Student: The target is an SCP2 sterol-binding domain-containing protein from a Nitrososphaeria archaeon. The site is a helical surface that mixes nonpolar and charged side chains, and the starting design is a 69-residue minibinder.

Target sequence: MMISELLSILKKIVEDVNSDYVTKKILPSESLVIELRATDDGSVYYVEIGGNGLRILDKFEGQPESIIISNSENLVKLLKGELDPVKAFFFGKVKVEGSLDIAYILHERFKDYQRVRRL

Starting binder: MKELFDALAKAVSEIKDPEDLKRALEELQRRAREAAKRPLSREERGMLRRFRKIVAPFMELVEELMAAQ

This is the structural model for those sequences.
Amino acid sequence: MMISELLSILKKIVEDVNSDYVTKKILPSESLVIELRATDDGSVYYVEIGGNGLRILDKFEGQPESIIISNSENLVKLLKGELDPVKAFFFGKVKVEGSLDIAYILHERFKDYQRVRRL
Amino acid sequence: MKELFDALAKAVSEIKDPEDLKRALEELQRRAREAAKRPLSREERGMLRRFRKIVAPFMELVEELMAAQ
């Protein structure tokens, strides 16, 4: 299987956050799992976020806290900070199932990651 | 406090007319302001802060859409 751009970006984010003491320390102490669902190729990714850092899970049998649903291009743009999550949600480019407040927490954490990367 | 977030998600997903959405968002802001008039736990204060941060960019977007008409 060829590595998709979405998976490649997720792996880079996981590596960057896990190797950066400052970014890792701002993660919540209790872990949570989100699901990223790419509608165009049917890919599903589970990302664990919390006290262990970030991990892409091979399997997850529980209930994700939030499910973020879009095509892979929009998911990539979202993770790169090239797509405004508020506009994406409002205009229907991204669908969120589960907890919207968890999705907001992740959005705020992602802003902090981007600021660290740009300093 | 969860009901404010649920109502926000529902409003943004279902209301397409900017003027109708603005009224719904203003009502949710009013409900949040009413909730803030009584003693709140630390968790509840955190949830209200997050609610205000989420609503603000939606309000800005709606006003932009209305001004563009």
């Amino acid at each position: 299987m060829m590595i998709s751009e979405l998976l490649s970006i997720l792996k880079k984010i996981v590596e960057d956050v896990n190797s950066d003491y400052v970014t890792k320390k701002i993660l919540p102490s209790e872990s949570l799992v989100i699901e990223l669902r790419a509608t165009d190729d049917g890919s599903v990714y589970y990302v664990e976020i919390g006290g262990n850092g970030l991990r892409i899970l091979d399997k997850f049998e529980g209930q994700p806290e939030s499910i973020i649903i879009s095509n892979s291009e929009n998911l990539v743009k979202l993770l790169k900070g090239e797509l405004d999550p508020v506009k994406a949600f409002f205009f229907g480019k991204v669908k969120v199932e589960g907890s919207l407040d968890i999705a907001y927490i992740l959005h705020e954490r992602f802003k902090d990651y981007q600021r660290v990367r740009r300093l | 406090m969860k009901e404010l977030f649920d109502a926000l998600a529902k409003a943004v997903s279902e209301i397409k007319d900017p003027e109708d959405l603005k009224r719904a968002l203003e009502e949710l802001q009013r409900r949040a302001r009413e909730a803030a008039k009584r003693p709140l736990s630390r968790e509840e204060r955190g949830m209200l802060r997050r609610f205000r941060k989420i609503v603000a960019p939606f309000m800005e977007l709606v006003e932009e859409l209305m001004a563009a008409q």

What kind of evidence do we have?

Tutor: Every structure and binding outcome here is computed, and none is measured. Each candidate is made from the best design so far and compared with it.

Student: In the binder's third helix, Phe58 rests against the target's Val86 and Phe89. What does Phe58Arg do?

Tutor: Predicted affinity falls, and the candidate has no reliable bound arrangement. A charged side chain is probably a poor match for these nonpolar neighbours.

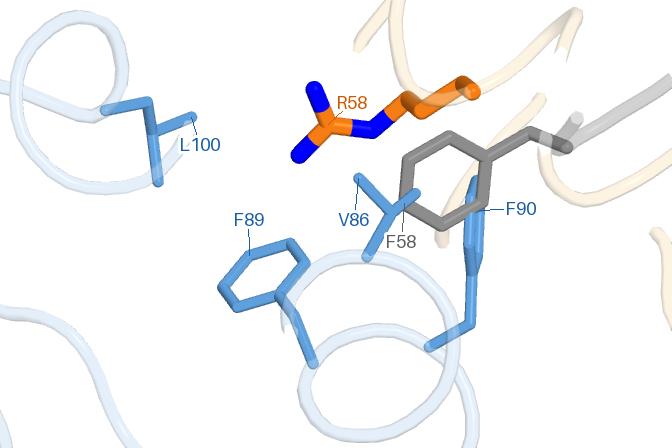
Phe58Arg near the target's Val86, Phe89, Phe90 and Leu100, with the old side chain gray, the new one orange and target residues blue. Dashes in these pictures mark polar contacts in a single prediction; the text follows the consensus of the predictions, so the two can differ.

Student: Val12, in the binder's first helix, touches the target's Phe89 and Phe90. How does Val12Ser fare?

Tutor: The modelled interaction gets weaker, and the binder cannot be placed with confidence. Serine is smaller and polar, so it likely covers the aromatic rings less well.

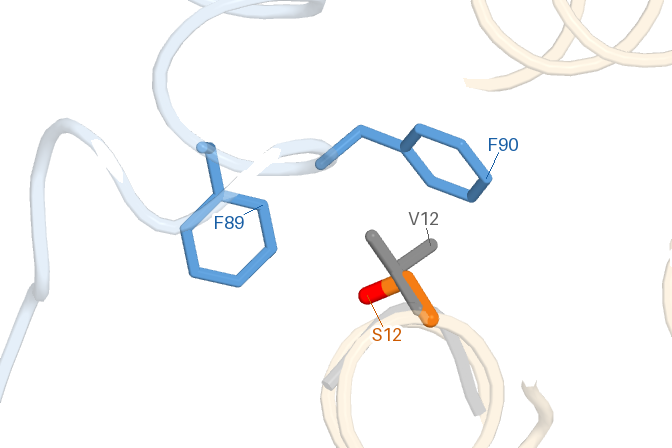
Val12Ser beside the target's Phe89 and Phe90.

Student: Back at Phe58, with its contacts to the target's Val86 and Phe89, what about Phe58Leu?

Tutor: Predicted affinity rises sharply, making this the best design so far. Leu58 packs against the target's Val86 and Phe90. Elsewhere, the binder's Phe5 reaches the target's Leu100, Met47 meets Asp101, and Arg49 forms a salt bridge with Glu108. The binder's Leu21 and Leu65 lose touch with the target's Phe90 and Phe91, respectively. Leucine stays nonpolar, unlike arginine, and its smaller bulk may let the whole binder settle into a closer fit.

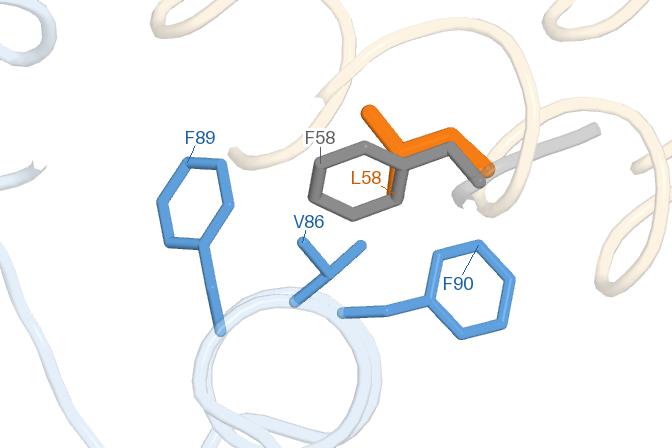
Phe58Leu with the target's Val86, Phe89 and Phe90.

Student: A turn earlier in that helix, Ile54 now lies against the target's Leu100 and Tyr104. Does Ile54Leu matter?

Tutor: It strengthens the modelled interaction and is carried forward. Leu54 keeps both partners and adds the target's Val86, while the binder's Leu58 picks up Phe89. The binder's Arg49 and Arg50 lose their contacts with the target's Glu108. Leucine has the same atoms as isoleucine but branches farther from the backbone, which probably fills this nonpolar space better.

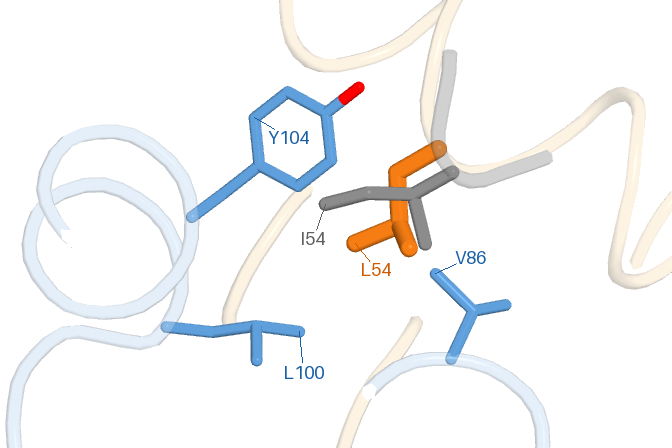
Ile54Leu among the target's Val86, Leu100 and Tyr104.

Student: Met47, also in the third helix, leans on the target's Asp101. What happens with Met47Gly?

Tutor: Predicted affinity is essentially unchanged, so methionine stays. Glycine only grazes Asp101, which suggests that the original contact between a nonpolar chain and an acidic residue adds little.

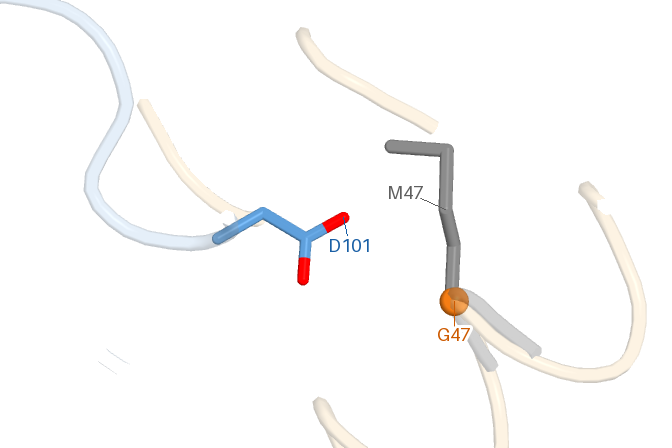
Met47Gly next to the target's Asp101.

Student: On the same helix, Lys53 lies along the target's Tyr104 and forms a salt bridge with Glu108. And Lys53Ile?

Tutor: The modelled interaction gets much weaker. Isoleucine still touches Tyr104, but the salt bridge is gone, and the binder's Arg50 loses its own contact with that tyrosine. Nonpolar packing alone seems insufficient here.

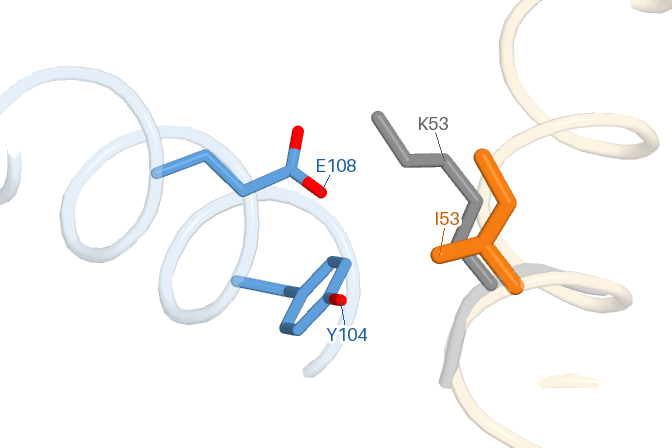
Lys53Ile with the target's Tyr104 and Glu108.

Student: Farther along the third helix, Leu61 contacts the target's Lys87 and Phe90. Where does Leu61Ala leave us?

Tutor: With a steep fall in predicted affinity. Alanine retains Phe90 but no longer reaches Lys87. A lone methyl group probably leaves bare much of the surface that leucine covers.

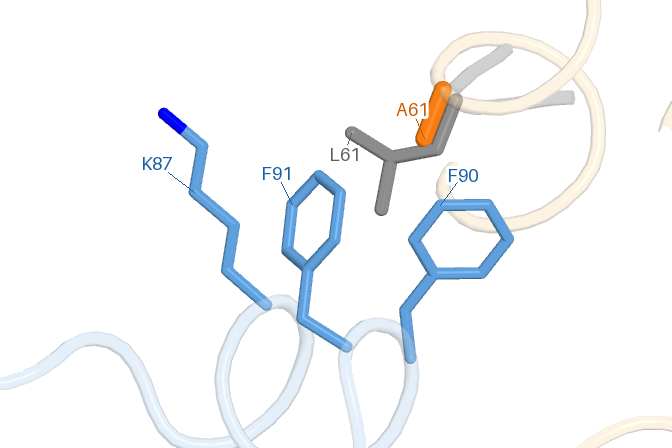
Leu61Ala near the target's Lys87, Phe90 and Phe91.

Student: Leu65, near the end of that helix, also touches the target's Phe90. What is the effect of Leu65Ser?

Tutor: The modelled interaction holds about steady, and the mutation is not kept. Serine hardly meets Phe90, while the binder's Arg49 regains its salt bridge with the target's Glu108. Position 65 may be peripheral, though that bridge could also offset a small loss.

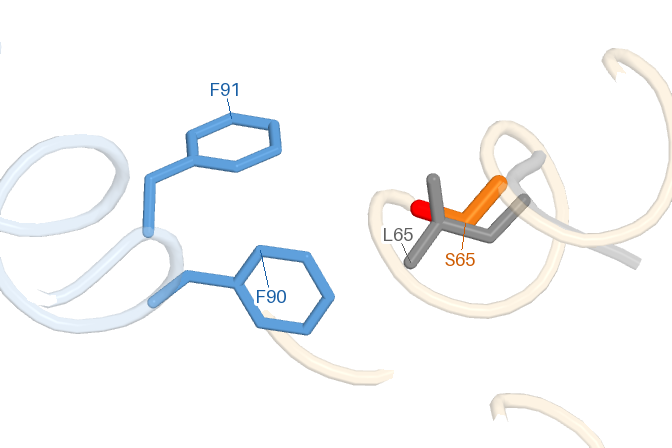
Leu65Ser beside the target's Phe90 and Phe91.

Student: Take Lys53 again, against the target's Tyr104 and paired with Glu108. How does Lys53Arg compare?

Tutor: Predicted affinity falls a long way. Arginine makes the salt bridge with Glu108 but no longer packs against Tyr104. Together with the isoleucine result, this suggests that the position needs both interactions, and that lysine's slender chain and charged tip can supply them at once.

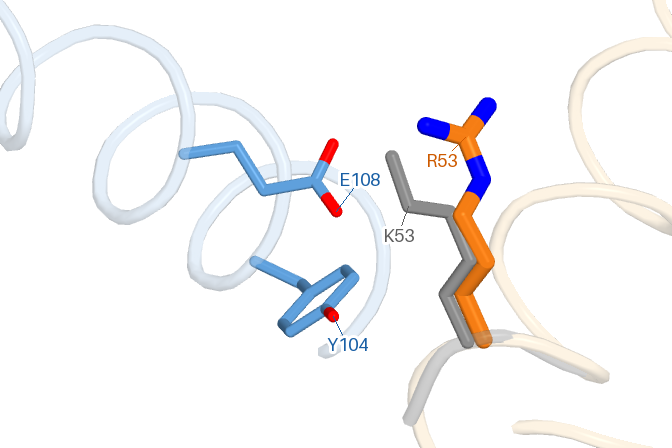
Lys53Arg with the target's Tyr104 and Glu108.

Student: In the binder's first helix, Phe5 sits on the target's Leu100 and Asp101. What comes of Phe5Tyr?

Tutor: A far weaker modelled interaction, with no trustworthy placement of the binder. Tyrosine adds only a hydroxyl, which might crowd the site or be buried without a partner, but there are no dependable contacts to settle the question.

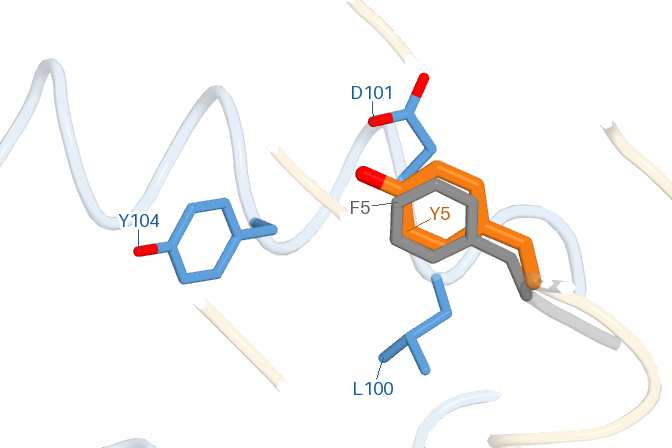
Phe5Tyr, overlaid on the earlier design's pose, near the target's Leu100, Asp101 and Tyr104.

Student: Pro57 sits within the third helix and touches the target's Val86. What does Pro57Glu give?

Tutor: Predicted affinity rises, and this becomes the best design so far. Glu57 keeps the Val86 contact and forms a hydrogen bond to the target's Tyr104. The binder's Leu61 now reaches Val86 too, and Arg49 pairs with the target's Glu108. The hydrogen bond is a plausible cause, and replacing proline may also make the helix more regular. One mutation cannot separate these effects.

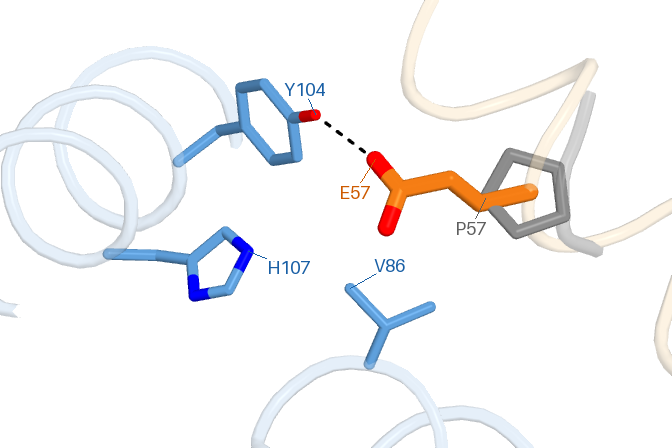
Pro57Glu with the target's Val86, Tyr104 and His107.

Student: Lys53 still has its Tyr104 contact and its salt bridge to the target's Glu108. What about Lys53Glu?

Tutor: That greatly weakens the modelled interaction. Glutamate touches Tyr104 but puts a negative charge close to Glu108, likely turning attraction into repulsion. Like the other replacements here, it provides only part of what lysine does.

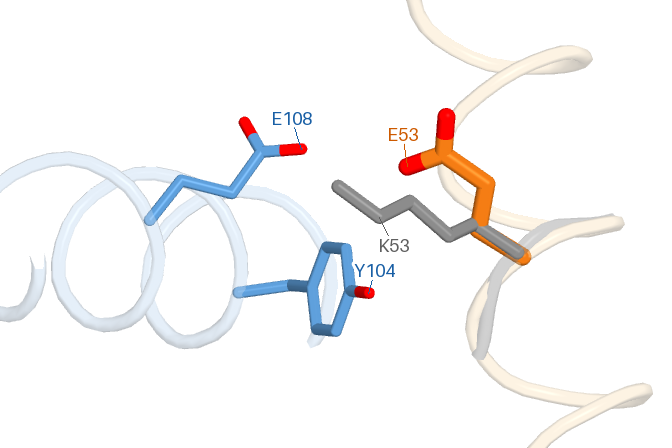
Lys53Glu beside the target's Tyr104 and Glu108.

Student: Arg50, in the third helix, forms a salt bridge with the target's Asp101 and packs against Tyr104, Ile105 and Glu108. How does Arg50Gln do?

Tutor: Predicted affinity falls heavily, and how the candidate would sit on the target is uncertain. Glutamine is shorter and neutral, so it cannot make the salt bridge and may also miss some of the packing.

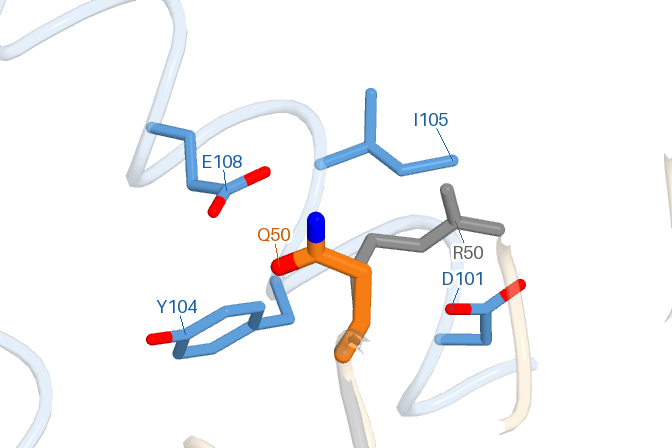
Arg50Gln, overlaid on the earlier design's pose, with the target's Asp101, Tyr104, Ile105 and Glu108.

Student: And Arg50Tyr, replacing that same arginine with its Asp101 bridge and surrounding contacts?

Tutor: The modelled interaction is again much weaker. Tyrosine keeps the packing against the target's Tyr104, Ile105 and Glu108, but not the bridge. The binder's Leu8, Arg49 and Lys53 lose contacts with the target's Leu100, Glu108 and Tyr104, respectively. Like charges also draw close, with the binder's Lys53 near the target's Lys111 and Glu57 near Glu108. Both replacements suggest that arginine's pairing with Asp101 helps hold this region in place.

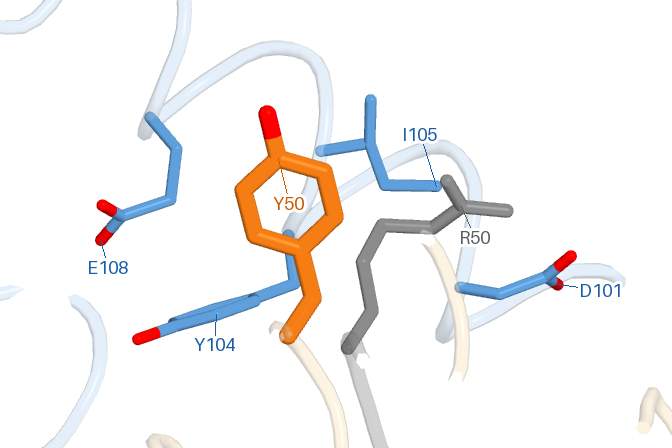
Arg50Tyr among the target's Asp101, Tyr104, Ile105 and Glu108.

Student: Returning to the binder's Leu65, which rests on the target's Phe90, what does Leu65Glu change?

Tutor: Very little in predicted affinity, so leucine remains. Glutamate gives up Phe90 and just brushes the target's Phe91. Since serine is tolerated too, this position probably lies at the rim, where polar groups can face water.

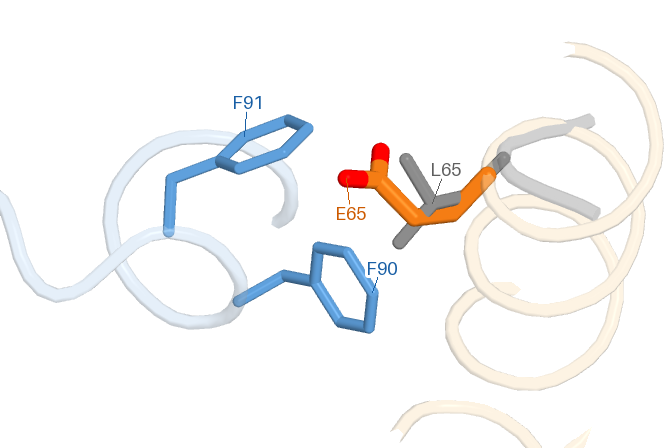
Leu65Glu near the target's Phe90 and Phe91.

Student: The binder's Leu61 now contacts the target's Val86, Lys87 and Phe90. What is the result of Leu61Glu?

Tutor: Predicted affinity drops markedly, and no convincing bound arrangement emerges. Although Lys87 offers an opposite charge, burying a carboxylate beside Val86 and Phe90 is probably too costly. With the alanine result, this points to a need for both size and nonpolar character.

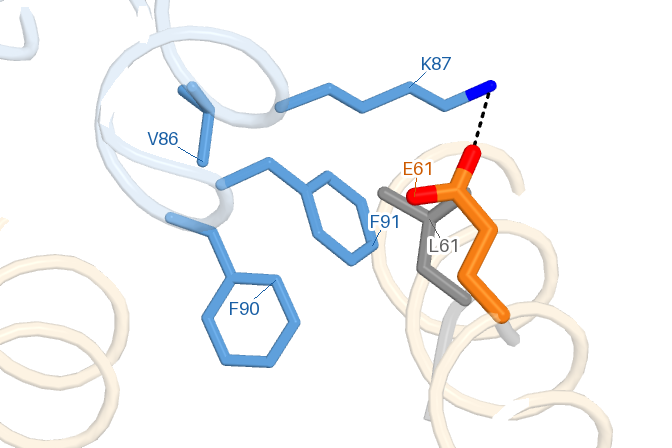
Leu61Glu with the target's Val86, Lys87, Phe90 and Phe91.

Student: Its neighbour in the helix, Val62, touches the target's Phe90. How does Val62Ala fare?

Tutor: The modelled interaction is about as strong as before, and valine is retained. Alanine still touches Phe90, so a small side chain seems to be enough.

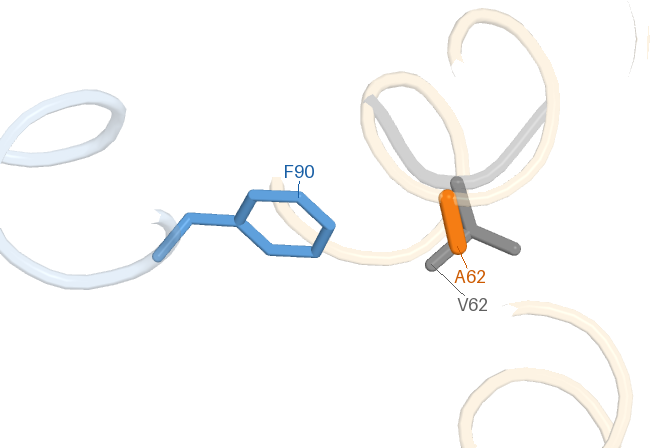
Val62Ala against the target's Phe90.

Student: Which design comes out best overall?

Tutor: The one carrying Ile54Leu/Pro57Glu/Phe58Leu, all in the third helix. Its predicted affinity is far higher than that of the starting design, and its interface is modelled with confidence.

Final binder: MKELFDALAKAVSEIKDPEDLKRALEELQRRAREAAKRPLSREERGMLRRFRKLVAELMELVEELMAAQ

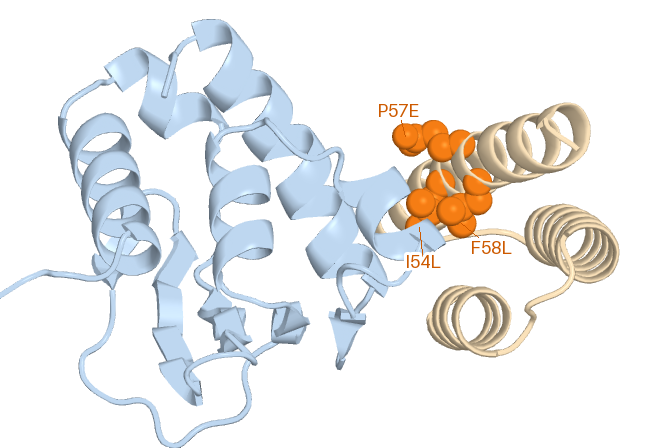
The whole final complex, with the target pale blue, the binder pale orange and the side chains that differ from the start as orange spheres.

Student: So what does this target want from a binder?

Tutor: The predictions favor a third helix that lays well-fitted nonpolar side chains over the target's Val86, Phe89, Phe90 and Leu100. Leucine suits binder positions 54, 58 and 61, and shape appears to matter, since it outdoes isoleucine at 54 and phenylalanine at 58. From the first helix, Phe5 and Val12 help cover the same patch.

Beside that patch, the predictions favor long charged side chains that both pack and make polar contacts. The binder's Arg50 pairs with the target's Asp101, Lys53 lies along Tyr104 while pairing with Glu108, and Glu57 accepts a hydrogen bond from Tyr104.

They disfavor charge at binder positions 58 and 61, shrinking 61 to alanine, the hydroxyl-bearing replacements at 5 and 12, and every substitution tried at 50 and 53, even arginine for lysine. Positions 47, 62 and 65 tolerate the changes tried, with little effect on predicted affinity.